User: The target is a sortase domain-containing protein from Staphylococcus aureus: MCIRDSHNTILYGHHVGDNTMFDVLEDYLKQSFYEKHKIIEFDNKYGKYQLQVFSAYKTTTKDNYIRTDFENDQDYQQFLDETKRKSVINSDVNVTVKDKIMTLSTCEDAYSETTKRIVVVAKIIKVS

The starting design is a 64-residue minibinder: MPRMREPVFYLPDDELELTPEVIEQIERMEREAAARGYRPLAVGLARDEDGNPYIALLTIPADQ

Computed backbone of the complex, before any changes:
């Protein structure tokens, strides 16, 4: 695995120019879009991976969703449970404490008083 | 300066720098994905298990 030795790898989208990233991640808040795009491909020089999306939600910067360190499996399980609970989409992807996940988040403040974020979370599977 | 591709993802505790070399690498990865029938969803900076940085390109099928 080319991901750090944390259970959760977080990628923030950095807006440069137009709003294309906000449109794409926001689309995951729709069940119909999720149904057509359950799998995100992730290839790098270290291997071929699939991201099986299981959660998509809106939140603010005050939410502690950027956790990458967990004290034990119970802590991680509670985080996974909360992540599934916050989701506005329904997914049958099975995620356990043995799995590593990736969190995709918008990083730019699109609003004047609070920072709203779109968060998409997926289970990481190494394919080759 | 050429139009930059958006967006770029990065890890929360890492410094992210969009140098011309990084942008060119991202554009090459996007062209290679398109050649395989995939379009970019997101790109970000990540680190492997040894702490080495790498560019993560996330894609979905381009078809409908």
């Amino acid at each position: 695995m080319c991901i750090r030795d944390s259970h959760n790898t977080i990628l923030y989208g950095h807006h440069v120019g137009d709003n294309t990233m906000f449109d794409v991640l926001e689309d995951y808040l729709k069940q119909s879009f999720y149904e057509k795009h359950k799998i995100i491909e992730f290839d790098n020089k270290y291997g071929k991976y699939q991201l099986q999306v299981f959660s998509a939600y809106k939140t603010t910067t005050k939410d502690n969703y950027i956790r990458t360190d967990f004290e034990n499996d119970q802590d991680y399980q509670q985080f996974l449970d909360e992540t599934k609970r916050k989701s506005v989409i329904n997914s049958d992807v099975n995620v356990t404490v043995k799995d590593k996940i990736m969190t995709l988040s918008t990083c730019e403040d699109a609003y004047s008083e609070t920072t709203k974020r779109i968060v998409v979370v997926a289970k990481i599977i190494k394919v080759s | 300066m050429p139009r930059m591709r958006e967006p770029v993802f990065y890890l929360p505790d890492d410094e992210l720098e969009l140098t011309p070399e990084v942008i060119e690498q991202i554009e090459r990865m996007e062209r290679e994905a398109a050649a395989r029938g995939y379009r970019p969803l997101a790109v970000g900076l990540a680190r492997d298990e040894d702490g080495n940085p790498y560019i993560a390109l996330l894609t979905i099928p381009a078809d409908q």

What is the site like?

Expert: It spans target strands around Leu11 and Phe42, helical residues including Val24, and neighboring loops. The starting binder has no reliable placement. All structures and binding effects here are computed, with no experimental measurements behind them.

User: Taking each mutation as a change to the parent, the best binder so far, what do Tyr10 to Trp, Tyr38 to Asn and Tyr54 to Lys do?

Expert: Computed binding goes down. All three are strand positions, but neither design docks reliably, so contacts cannot explain it.

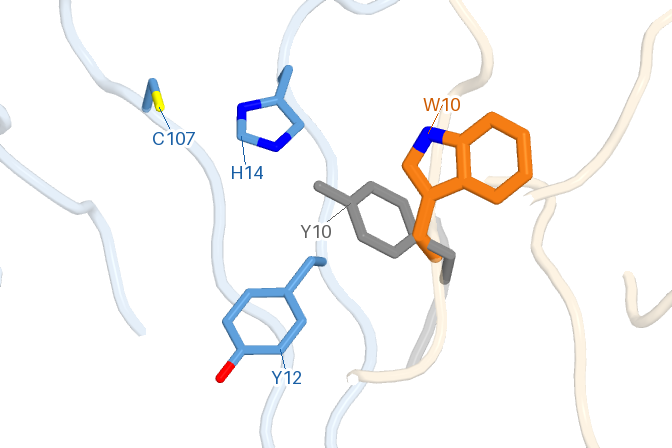
Tyr10 to Trp near target Tyr12 and His14, with the old side chain gray, the new one orange and target residues blue. Only one of the repeated predictions is pictured each time, with dashes for its possible hydrogen bonds; some don't hold up in repeat predictions, and the text doesn't count them.

User: What about Leu11 to Met, Gly44 to Lys and Asp48 to Asn?

Expert: This variant is a poorer predicted binder. It adds positive charge to the binder's second strand, and its placement remains uncertain.

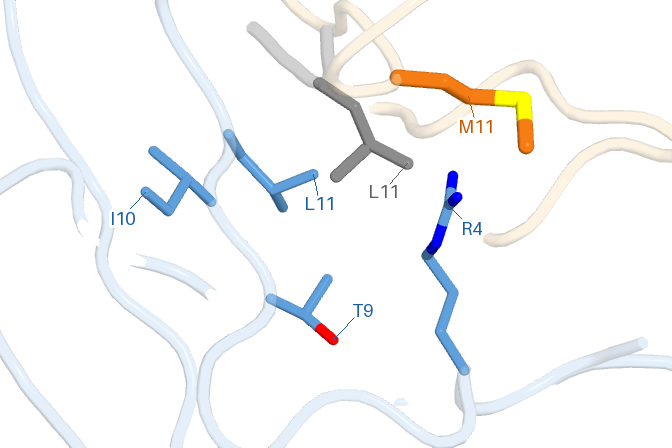
Leu11 to Met near target Thr9, Ile10 and Leu11.

User: And Val8 to Tyr with Phe9 to Asn?

Expert: Computed binding is about the same. These first-strand changes yield no dependable interface.

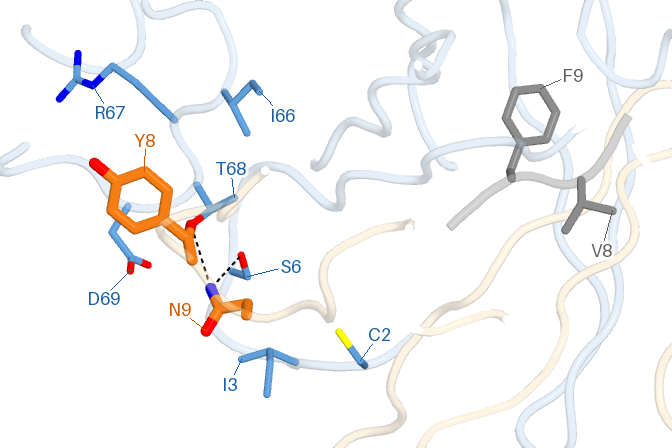
Val8 to Tyr and Phe9 to Asn near target Ile3 and Ile66, with the parent overlaid on the variant's pose.

User: Pro7 to Ala, Phe9 to His, Asn52 to His and Leu58 to Met?

Expert: The set is predicted to weaken binding. Without a settled pose, the cause is unclear.

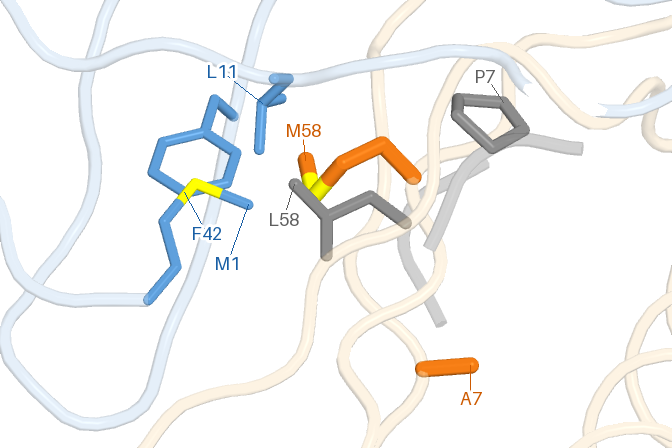
Pro7 to Ala and Leu58 to Met near target Leu11 and Phe42, with the parent overlaid on the variant's pose.

User: Glu49 to Leu, Leu57 to Val and Gln64 to Glu?

Expert: They are computed to be roughly neutral. Changing two loop residues and a strand residue leaves docking unresolved.

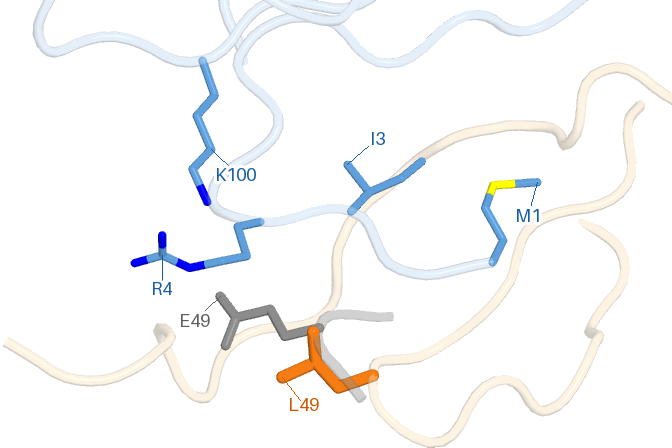
Glu49 to Leu near target Ile3, Arg4 and Lys100.

User: Val8 to Phe with Asp13 to Trp?

Expert: Predicted binding barely moves. The added aromatic rings find no reliable partners.

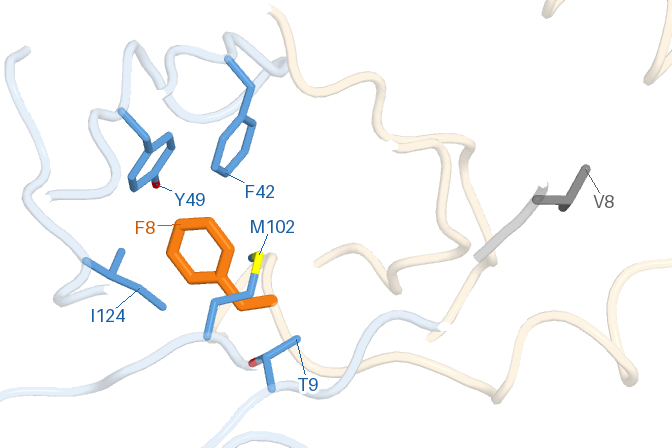
Val8 to Phe near target Phe42 and Tyr49, with the parent overlaid on the variant's pose.

User: Tyr10 to Thr, Tyr38 to Arg and Leu58 to Phe?

Expert: Computed binding goes up, and this becomes the parent. A defined pose emerges, with Phe58, on the third strand, nestled among target Leu11, Ile40, Phe42, Leu51 and Met102, a hydrophobic patch suited to an aromatic ring. Arg38 forms a salt bridge with target Glu41 and a hydrogen bond to the target's Ile39 backbone. Thr10 only grazes target Tyr12. The ring and charge pair plausibly help, but neither is tested alone.

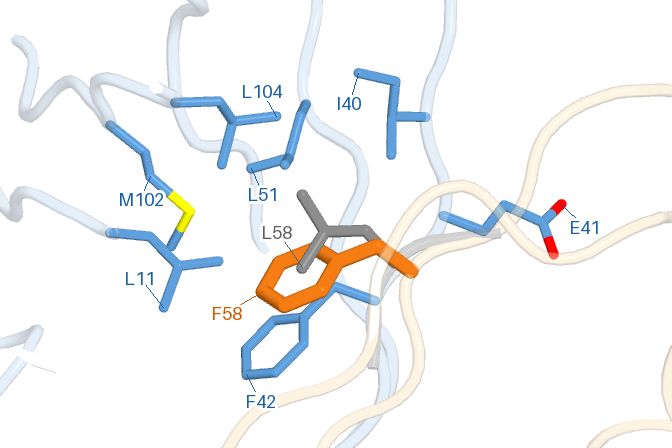
Leu58 to Phe among target Leu11, Ile40, Phe42, Leu51 and Met102.

User: Met4 to Arg, Phe9 to Tyr, Arg38 to Gly and Leu41 to Asn?

Expert: They are computed to be unfavorable, and the pose becomes uncertain. In the parent, Phe9 meets target Leu11, and Leu41 meets target Val24, Leu25 and Ile40. Making these residues more polar could hurt, as could losing Arg38's salt bridge.

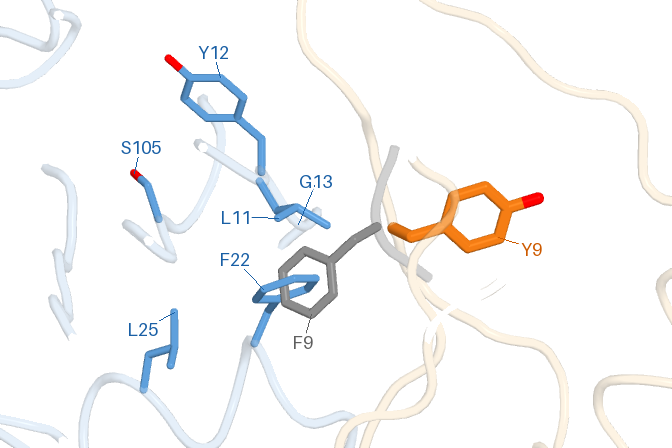
Phe9 to Tyr near target Leu11, Tyr12 and Leu25.

User: Arg3 to Lys, Thr10 to Leu, Glu49 to Tyr and Phe58 to Asp?

Expert: This is a poorer predicted binder, with no dependable placement. Asp58 is the likeliest cause, since it offers a charge to the hydrophobic patch. The other positions had little or no target contact.

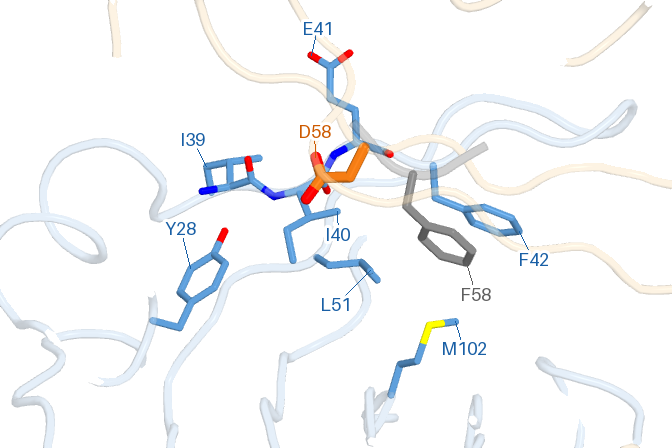
Phe58 to Asp near target Ile40, Phe42 and Met102, with the variant overlaid on the parent's pose.

User: Leu57 to Arg with Thr59 to Glu?

Expert: Computed binding drops sharply, and docking becomes unreliable. The parent's Leu57 brushes target Glu41, Phe42 and Asp43, while Thr59 pairs backbone to backbone with target Glu41. Glu59 may repel that acidic stretch, or the substitutions may unsettle the strand.

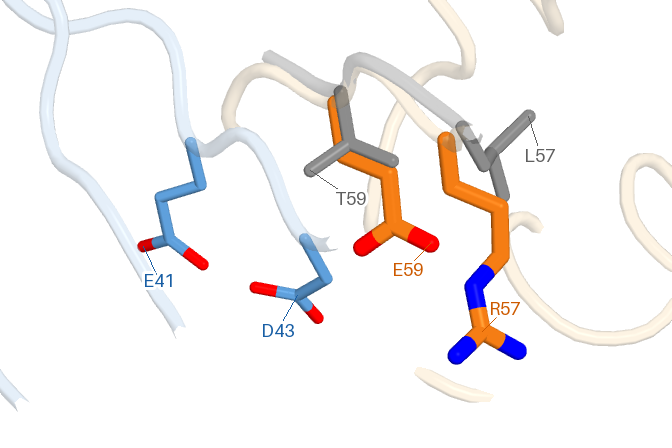
Leu57 to Arg and Thr59 to Glu beside target Glu41 and Asp43.

User: Thr10 to Tyr with Phe58 to Tyr?

Expert: Predicted binding is essentially unchanged, so the parent stays. The pose shifts, Tyr10 rests against target His14, and Tyr58 keeps Phe58's partners. The patch seems to tolerate either ring, though opposing effects could cancel.

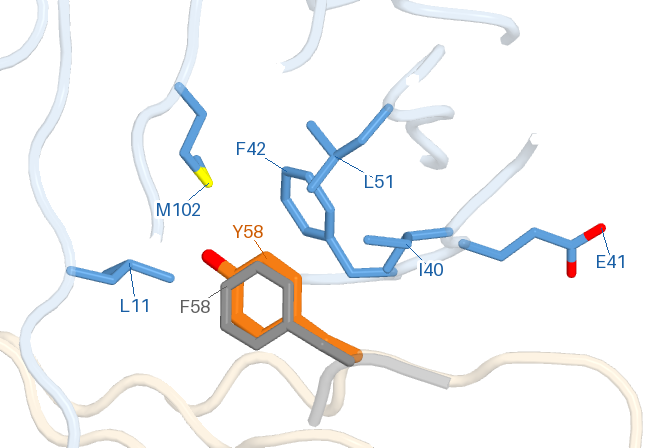
Phe58 to Tyr among target Leu11, Phe42 and Met102.

User: Ala46 to Arg with Ala56 to Asp?

Expert: This is a much better predicted binder and the new parent. Neither alanine had a steady target contact. Now Arg46 reaches from the second strand to target Leu11, while Asp56, on the third, lies against target Phe42 and hydrogen-bonds to target Asn44.

The pose shifts too. Binder Val8 and Thr10 gain hydrogen bonds with target His14, Val8 backbone to backbone, and binder Phe9 reaches target Leu104. The benefit may partly reflect this better seating of the first strand.

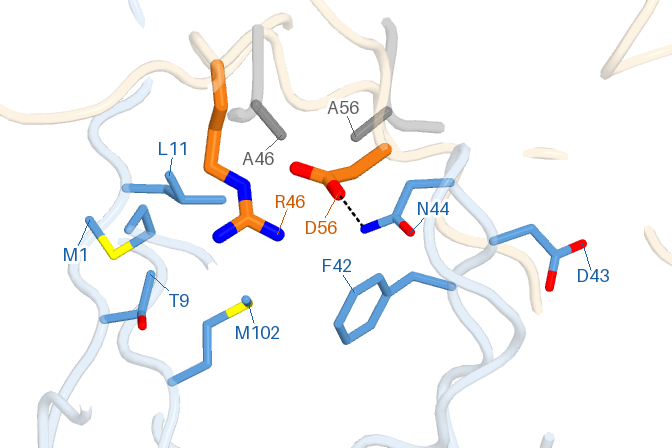
Ala46 to Arg and Ala56 to Asp near target Leu11, Phe42 and Asn44.

User: Arg36 to Lys with Asp48 to Ile?

Expert: They are predicted to weaken binding greatly. Arg36, on the binder's helix, forms salt bridges with target Glu41 and Asp43 despite sitting near the target's positive Lys48; Lys36 holds no steady contact. Ile48 only brushes target Lys45, losing Asp48's salt bridge. Either loss could matter.

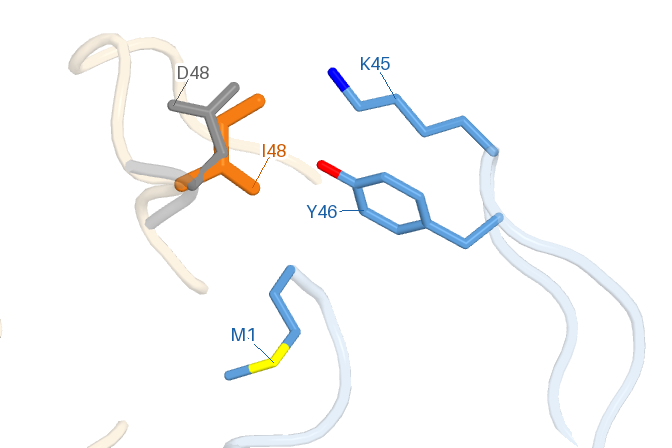
Asp48 to Ile near target Lys45 and Tyr46.

User: Arg36 to Gln with Leu41 to Gln?

Expert: Computed binding falls steeply. Neutral Gln36 loses the salt bridges. Leu41 rests on target Val24 and Ile40, whereas polar Gln41 merely skims Val24. Both Arg36 replacements accompany large losses, suggesting arginine matters, though neither comes alone.

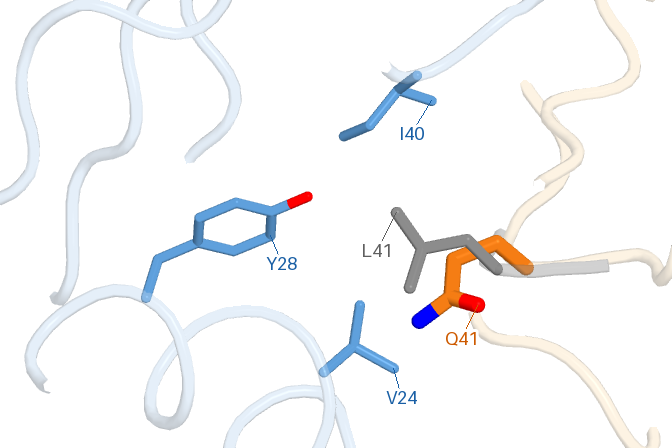
Leu41 to Gln near target Val24 and Ile40.

User: Thr10 to Ser, Ile55 to Met and Ile60 to Val?

Expert: The combination is computed to be unfavorable. Ser10 keeps the hydrogen bonds to target Tyr12 and His14 but loses the packing against His14. Met55, like Ile55, makes only glancing contacts, and Val60 still meets target His37 and Ile40. Smaller side chains at 10 and 60 may fit less snugly.

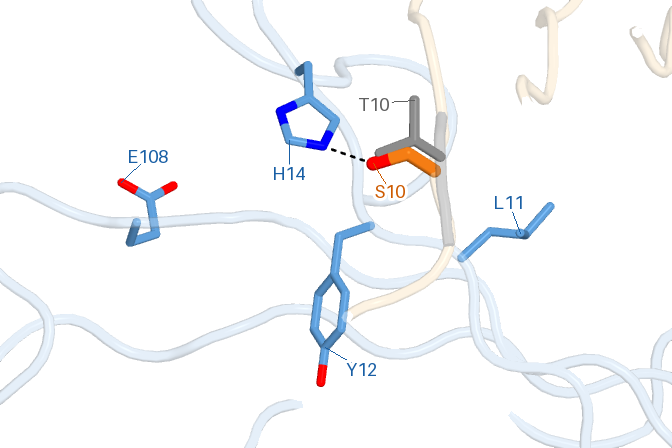
Thr10 to Ser near target Tyr12 and His14.

User: Met4 to Leu with Leu11 to Ala?

Expert: These loop mutations are predicted to strengthen binding and are carried forward. Position 4 has no steady contact either way. Binder Leu11 leaned on target Leu11, while Ala11 just grazes target Ile10 and Leu11. The contacts do not explain the gain.

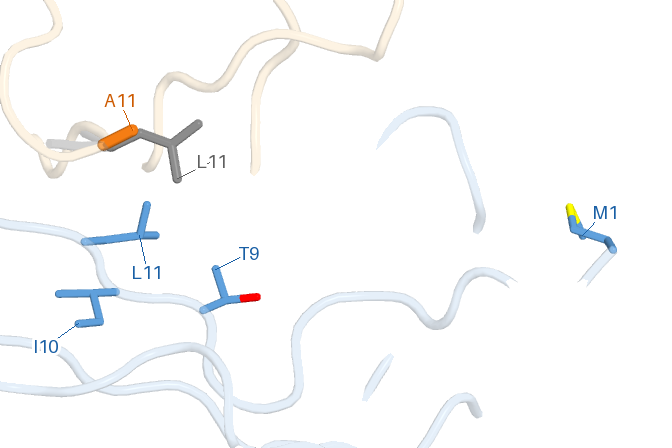
Leu11 to Ala near target Ile10 and Leu11.

User: Met1 to Gly, Glu6 to Val, Thr10 to Tyr and Leu41 to Ile?

Expert: Computed binding goes up, making this the parent. Tyr10 loses the hydrogen bond to target His14 but stays against it and keeps the backbone pairing with target Tyr12. Ile41 retains Leu41's hydrophobic partners, Val6 newly brushes target Val16 and Met21, and position 1 stays uninvolved. Binder Pro12 also gains contact with target Ile10. No single mutation can be credited.

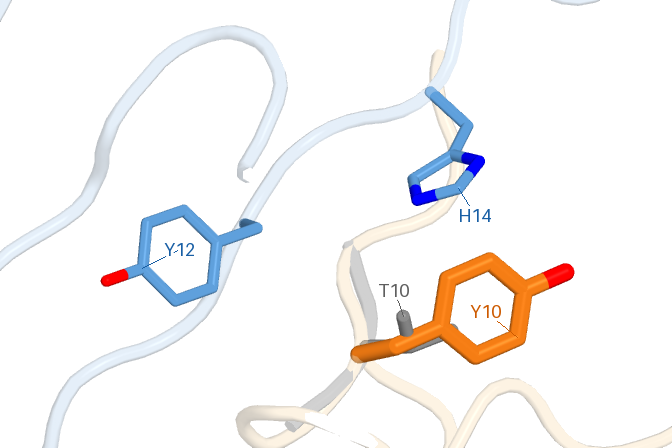
Thr10 to Tyr beside target Tyr12 and His14.

User: Asp13 to Glu, Arg46 to Lys and Gln64 to Lys?

Expert: This is a far poorer predicted binder. Lys46 still meets target Leu11, and loop positions 13 and 64 have no steady contact before or after. Arginine's broader tip may matter, but the contacts leave the drop unexplained.

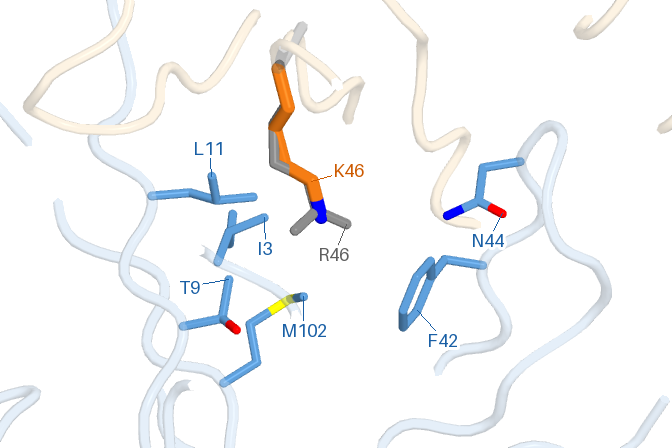
Arg46 to Lys near target Leu11, Phe42 and Asn44.

User: Which design is best overall?

Expert: The current parent, a far better predicted binder than the start, with a confidently modelled interface: GPRLRVPVFYAPDDELELTPEVIEQIERMEREAAARGRRPIAVGLRRDEDGNPYIDLFTIPADQ

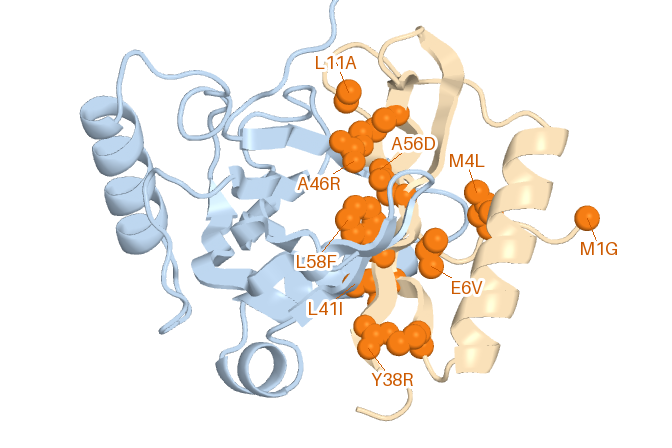
The final complex, with the target pale blue, the binder pale orange and side chains differing from the start as orange spheres.

User: What does this target want from a binder?

Expert: The predictions favor backbone pairing along two target strands: binder Val8 and Tyr10 with target His14 and Tyr12, and binder Leu57 and Thr59 with target Asp43 and Glu41.

They also favor hydrophobic side chains: an aromatic at 58 against target Ile40, Phe42, Leu51 and Met102; Phe9 against target Leu11, Leu25 and Leu104; Leu or Ile at 41 against target Val24 and Ile40; and Ile60 against target His37 and Ile40.

Around this core, the preferred design pairs Arg36 with target Asp43, Arg38 with target Glu41, Asp48 with target Lys45 and Asp56 with target Asn44, and sets Arg46 against target Leu11.

The predictions argue against charge at 57, 58 or 59, polar residues at 41, breaking the salt bridges, and substituting lysine at 36 or 46. Since the mutations come in groups, each individual preference remains an inference.